The target is UPF0178 protein 1650 from Syntrophomonadaceae.

Target sequence: MKIIVDADACPVKGIIEEMAAGAGLELIMVSNYHHMIRSNYARVVIVDGSSQSADITIANLTQKGDIIVTQDYGLAALVLAKNAHCIHPQGQIYSLDNIDGLLSQRYVHQKARQAGKRITNPRKRQAQDDIRFKKNLGRLMVEANNN

Starting antibody Fv, with heavy (HC) and light (LC) chains each numbered sequentially: VH: EVQLVQSGPELKKPGASVKVSCKASGYTLTNYGINWVRQAPGQGLEWMGWIGGHNSKPTYADDFKGRFVFSLDTSVSTAYLQISSLKAEDTAVYYCERKLNTDNWGQGTLVTVSS VL: DIQVTQSPSSLSASVGDRVTITCITSTDIFELLNWYQQKPGKVPKLLISGVGMRQPGVPSRFSGSGSGTDFTLTISSLQPEDVATYYCLQFVGYRNTFGQGTKVEIK

The two are predicted to dock like this:
């Protein structure tokens, strides 16, 4: 069982590294570009500059019971179908029960932007998001390891 | 089956060195970290630190910086604890443990330091 | 470093008694806490992972609870084979900390 991070624009890489190291879990950070991802613990995998390359790489690395960290609802749906766990950097745990609603909301926002409409401002990251992420990642790490 | 098999007991004089081995089997050593834990006679468990499997990078608890060195030899699937300039207070059982939410402990290695 | 204060340091109880051992941490550890049992002359054994997840083969009389900084191991009905020293371990971040241990004896 391992943790795989969609590392491009992930605001919690440091939190993930510390928690994975504390539990001794394998950590893989996947990035579309060579930006300055530095880690004393994680394996950094650099892929071609397309976002599909990162998603494909993560999907291929994903095994049952793994934990995937991503903001991408499409990737989340894919890894959930592989019986992996998935968490958003803001701390929301993805499930098969909630993923269809999240995908539908994303579609509605995309259509509103194409029509030139203003979308209500999404939530800004707050200190409580880090606390929620730590707590929910900790819970997943314990639950996933028990399988 | 995951197993950690440690080297046998050691009797040493003050000032000597000792190298405790921890041979891993049933898994790939580089996939998991190894904790080192000390227990002096009649005392509790002391976390000494750990070494990362994939990067061979040690982290030491403050009291164990200096004379204590963790290393890996992946060619023989073995972790090592080396203690230099042995002191009487180093007399203890030394455990290796795979760093995870699973129960994988070595059997312990008694190191006795006496004049 | 995260401090872990385990209490009591020792206790003596009768067979059938309910036993409670506590660990208090200096900061939130996000439920990354294990409980270990060490019987005399034996290696430590993981009882409970992640606050409340009993390991395979651990009797149901052992339970763990807590959140934040306060954590409890409970033995609902003490048995003679439960004579041991119990330790909590926090494993948040690069550095870990054992509690001081709780020695459990039968009266």
């Amino acid at each position: 069982m391992k943790i795989i991070v969609d590392a491009d624009a992930c605001p919690v890489k440091g939190i993930i590294e510390e928690m994975a190291a504390g539990a001794g879990l394998e950590l893989i950070m996947v990035s579309n570009y060579h930006h300055m991802i530095r880690s004393n613990y994680a394996r950094v995998v650099i892929v071609d500059g397309s976002s599909q390359s990162a998603d494909i790489t993560i999907a291929n690395l994903t095994q049952k019971g793994d934990i995937i960290v991503t903001q991408d609802y499409g990737l989340a749906a894919l890894v959930l179908a592989k019986n992996a766990h998935c968490i958003h950097p803001q701390g929301q745990i993805y499930s098969l029960d909630n993923i269809d609603g999240l995908l539908s909301q994303r579609y509605v926002h995309q259509k509103a932007r194409q029509a030139g409409k203003r979308i209500t401002n999404p939530r800004k990251r707050q200190a409580q998001d880090d606390i929620r992420f730590k707590k929910n990642l900790g819970r997943l790490m314990v639950e996933a390891n028990n399988n | 089956e995951v197993q950690l098999v440690q080297s046998g007991p050691e009797l040493k004089k003050p000032g000597a060195s000792v190298k405790v081995s921890c041979k891993a089997s049933g898994y790939t050593l580089t996939n998991y970290g190894i904790n080192w834990v000390r227990q002096a006679p009649g005392q509790g468990l002391e976390w000494m630190g750990w070494i990362g499997g994939h990067n061979s990078k040690p982290t030491y608890a403050d009291d164990f910086k200096g004379r204590f060195v963790f290393s890996l030899d992946t060619s023989v699937s073995t972790a090592y604890l080396q203690i230099s300039s042995l002191k009487a207070e180093d007399t203890a059982v030394y455990y290796c443990e795979r760093k995870l939410n699973t129960d994988n402990w070595g059997q312990g290695t008694l190191v006795t330091v006496s004049s | 470093d995260i401090q872990v204060t385990q209490s009591p340091s020792s206790l003596s109880a009768s067979v059938g008694d309910r036993v409670t051992i506590t660990c208090i941490t200096s900061t939130d550890i996000f439920e990354l806490l294990n409980w270990y049992q060490q019987k005399p002359g034996k290696v430590p054994k993981l009882l409970i992972s992640g606050v409340g997840m009993r390991q395979p083969g651990v009797p149901s009389r052992f339970s763990g609870s807590g959140s934040g900084t306060d954590f409890t191991l409970t033995i609902s009905s003490l048995q003679p084979e439960d004579v041991a020293t119990y330790y909590c371990l926090q494993f948040v971040g690069y550095r870990n900390t054992f509690g001081q241990g709780t020695k459990v004896e039968i009266k």

All structures and effects below come from comparing computed models of the complex, and none is measured.

## Round 1: HC L100Y

HC L100Y leaves predicted binding unchanged relative to the starting design, the initial reference. In CDR-H3, leucine rests against target L25. Tyrosine keeps that contact, reaches M1, A23, M141 and N145, and hydrogen bonds to the backbone of M141 and V142. The contacts do not explain why this wider reach brings no benefit, and L100 stays.

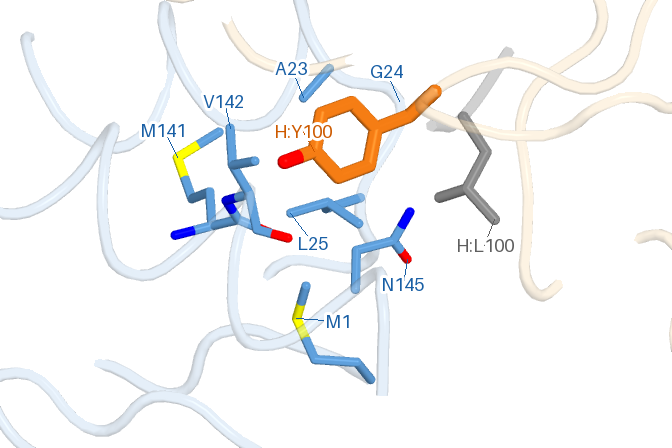
HC L100Y near target A23, L25, M141, V142 and N145, with the old side chain gray, the new one orange and the target's residues blue. Each close-up shows one of several predicted models, with close polar atoms joined by dashes; a bond that most other predictions lack is treated as absent in the text.

## Round 2: LC G50V

With LC G50V, predicted binding is greatly reduced. This CDR-L2 glycine only grazes V142 on the target's C-terminal helix. Valine might seem a good hydrophobic partner, but the variant has no reliable modelled pose. There may be no room for a branched side chain here.

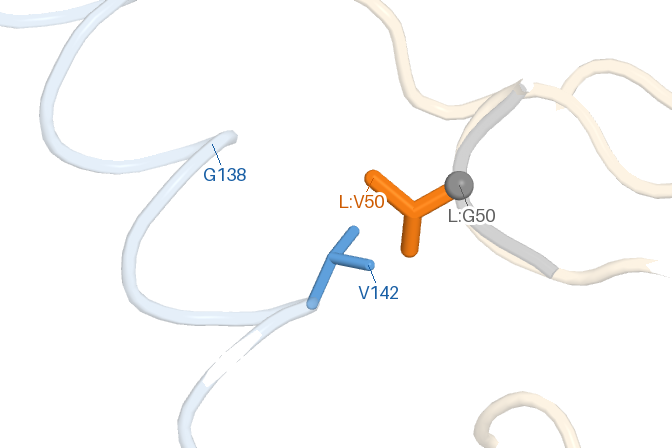
LC G50V laid onto the reference pose, beside target G138 and V142.

## Round 3: LC Y94R

LC Y94R reduces predicted binding. The CDR-L3 tyrosine hydrogen bonds to target E17 and lies against E17, E18 and A21 on one helix. Arginine could in principle pair with the glutamates, yet no convincing pose emerges. Complementary charge apparently cannot replace a flat ring with a hydroxyl at its tip.

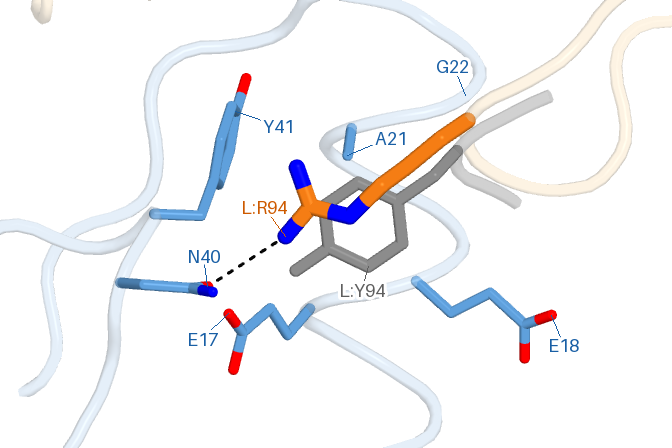
LC Y94R with target E17, E18, A21 and Y41.

## Round 4: LC G50H

Predicted binding is sharply reduced by LC G50H. A polar ring replaces the glycine next to target V142, and the antibody's placement becomes uncertain. Histidine and valine differ in chemistry but both add bulk, which suggests crowding.

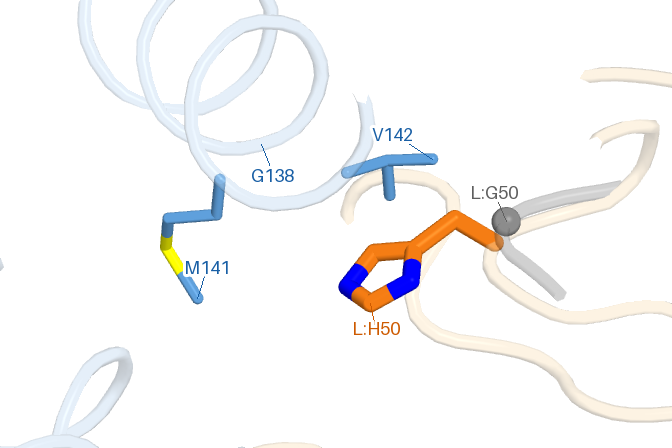
LC G50H overlaid on the reference pose, near target G138, M141 and V142.

## Round 5: LC G50D

LC G50D also brings a large reduction in predicted binding, again with no dependable pose. A carboxylate is a poor neighbor for target V142, but charge cannot account for the valine and histidine results. More likely, the position needs glycine's small size or its backbone freedom. The reference keeps G50.

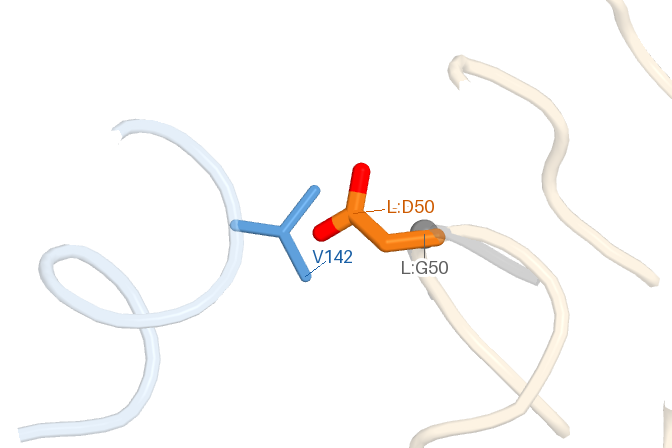
LC G50D placed on the reference pose, next to target V142.

## Round 6: HC K57I

After HC K57I, predicted binding is about the same. The CDR-H2 lysine just brushes N40 in a target loop, and so does isoleucine. Trading a charge for a hydrophobic group seems to matter little at this edge of the interface, and the change is not kept.

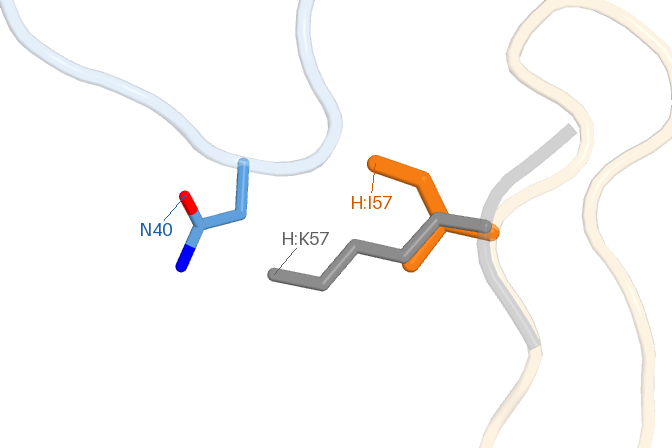
HC K57I beside target N40.

## Round 7: HC N101L

HC N101L improves predicted binding. The CDR-H3 asparagine sits against target N145 and hydrogen bonds to it through its own backbone, an interaction that needs no particular side chain. Leucine still touches N145 and also packs against V142. The gain plausibly comes from covering that valine with a nonpolar side chain. This design becomes the reference.

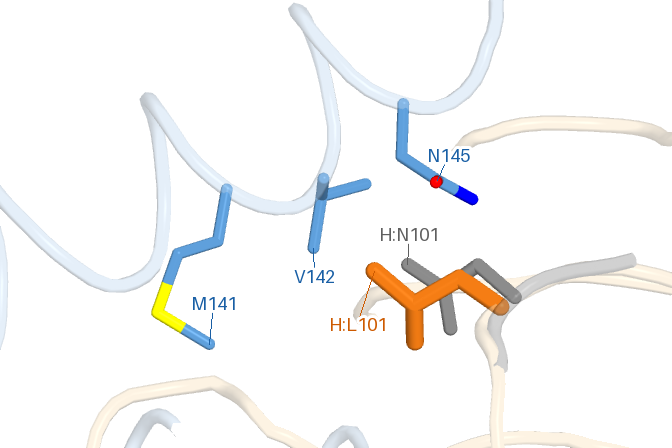
HC N101L with target M141, V142 and N145.

## Round 8: HC K57A

HC K57A makes no real difference to predicted binding. Alanine gives up lysine's faint contact with target N40. Nearby, HC H54 gains a backbone-to-backbone hydrogen bond with target Y41, and HC N55 settles against N40, without net benefit. Since isoleucine is neutral too, side chain 57 appears to contribute little. The reference retains lysine.

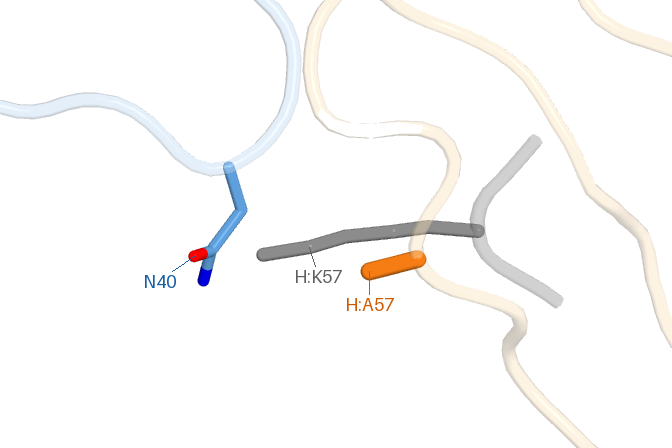
HC K57A near target N40.

## Round 9: LC D28S

Predicted binding is reduced with LC D28S. The CDR-L1 aspartate is only marginally in contact with target K135, and serine makes no consistent contact with the target. Opposite charges attract without close packing, so losing the negative charge near this lysine may explain the decline. D28 stays.

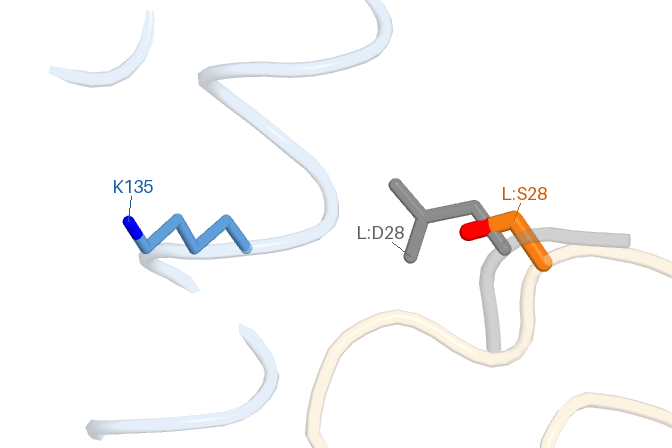
LC D28S and target K135.

## Round 10: HC G52Q

With HC G52Q, predicted binding is improved. This CDR-H2 glycine has no lasting contact with the target. Glutamine spans the gap, hydrogen bonding to the backbone of target N40 and packing against Y41. Its length and amide tip seem well suited to a loop with an available backbone partner.

Elsewhere, LC G93 recovers a backbone hydrogen bond to target E18 that is seen in the starting design, while HC K99 loses its bond to the backbone of target G22. The new reference carries HC N101L+G52Q.

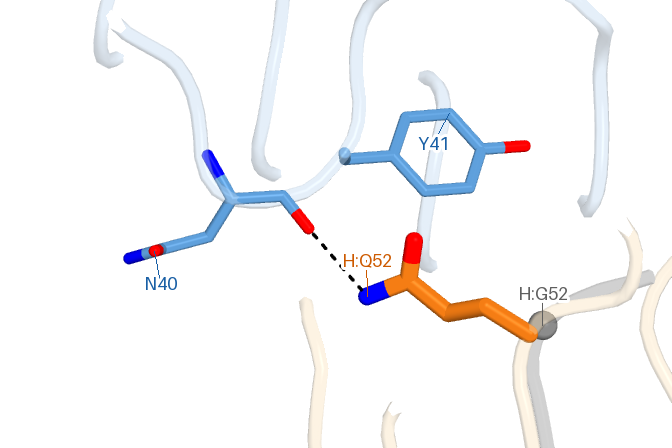
HC G52Q with target N40 and Y41.

## Round 11: HC K99R

HC K99R leaves predicted binding essentially level. The CDR-H3 lysine lies over target G22 and G24, where a helix ends in a loop. Arginine keeps the G24 contact and hydrogen bonds to the backbone of A21, but LC G93 loses its backbone bonds to target E18 and G22. These shifts may offset each other, and lysine is retained.

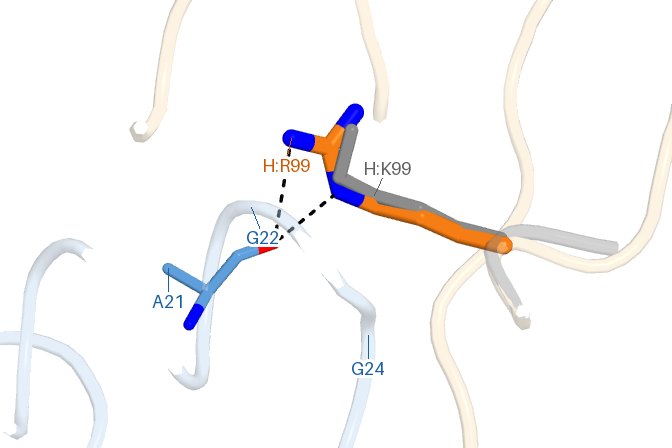
HC K99R beside target A21, G22 and G24.

## Round 12: LC G93R

A large reduction in predicted binding follows LC G93R. Glycine in CDR-L3 forms backbone-to-backbone hydrogen bonds with target E18 and G22, whereas arginine only skims E18, A21 and G22. HC K99 picks up target A23, but CDR-H2 loses the bonds from Q52 and N55 to the target's N40 backbone, along with the packing of H54 against target R43.

Glycine probably lets the two main chains approach closely, and a bulky replacement may shift the whole antibody. The change is dropped.

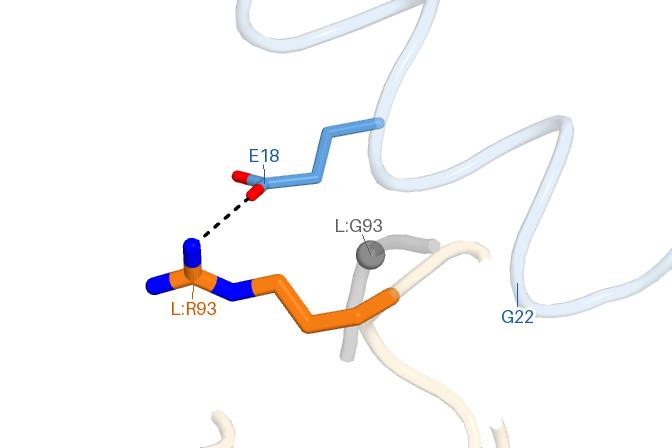
LC G93R with target E18 and G22.

## Round 13: HC K99L

HC K99L strongly reduces predicted binding. With leucine replacing the lysine over target G22 and G24, the complex has no trustworthy pose. Because arginine is tolerated, the site seems to need a long, positively charged side chain, which would suit the free carbonyls at a helix's C-terminal end. Leucine is shorter and offers them no partner.

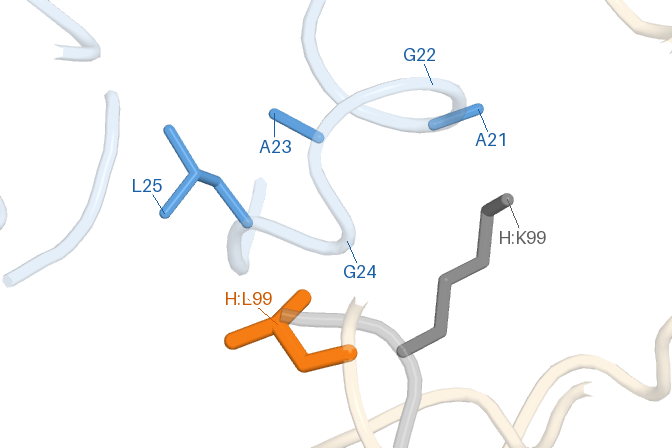
HC K99L laid onto the reference pose, near target A21, G22, A23, G24 and L25.

## Round 14: LC Y94I

Under LC Y94I, predicted binding is heavily reduced. In the current reference, tyrosine hydrogen bonds to target E17 and packs against E17, E18, A21 and Y41. Isoleucine reaches only A21. CDR-H2 again loses both bonds to the target's N40 backbone and its contact with R43.

New contacts from HC W50, HC K99 and LC F30, to target G24, A23 and I131 respectively, do not compensate. Together with the arginine result, this suggests that neither charge nor hydrophobicity alone replaces tyrosine's shape and hydroxyl.

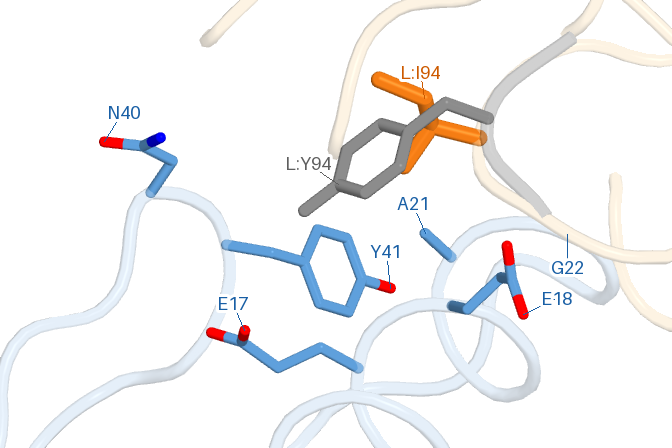
LC Y94I with target E17, E18, A21 and Y41.

## What the predictions favor

The best design is the one from round 10, HC N101L+G52Q. Its predicted binding is greatly improved over the start, and its interface is modelled with confidence.

Final sequence: VH: EVQLVQSGPELKKPGASVKVSCKASGYTLTNYGINWVRQAPGQGLEWMGWIQGHNSKPTYADDFKGRFVFSLDTSVSTAYLQISSLKAEDTAVYYCERKLLTDNWGQGTLVTVSS VL: DIQVTQSPSSLSASVGDRVTITCITSTDIFELLNWYQQKPGKVPKLLISGVGMRQPGVPSRFSGSGSGTDFTLTISSLQPEDVATYYCLQFVGYRNTFGQGTKVEIK

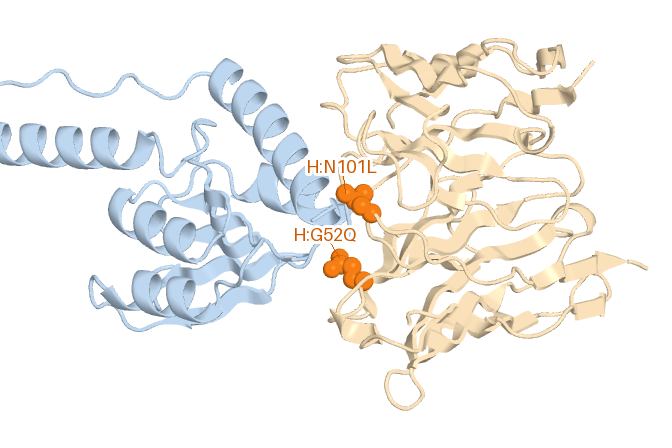
The whole final complex, with the target pale blue, the binder pale orange and the side chains that differ from the start as orange spheres.

Along the target's E17–G24 stretch, the predictions favor glycine at LC 93 for backbone pairing, tyrosine at LC 94, and lysine or arginine at HC 99. The aromatic rings of HC W50 and LC F91 also cover this region, though neither is varied here.

At the target's N40–R43 segment, they favor polar groups that reach the backbone. Glutamine at HC 52 does so, alongside HC H54 and N55. HC 57 is indifferent to the replacements tried.

On the target's C-terminal helix, they favor a nonpolar side chain at HC 101 against V142, glycine at LC 50, and aspartate at LC 28 near K135. LC F30, L32 and M53 add packing, and LC S49 and Q55 hydrogen bond to target N146, although these positions are untested.

The changes to avoid are adding side chains at LC 50 or 93, replacing LC Y94, and removing the charge at HC 99 or LC 28. Extra contacts alone, as with tyrosine at HC 100, do not ensure better predicted binding.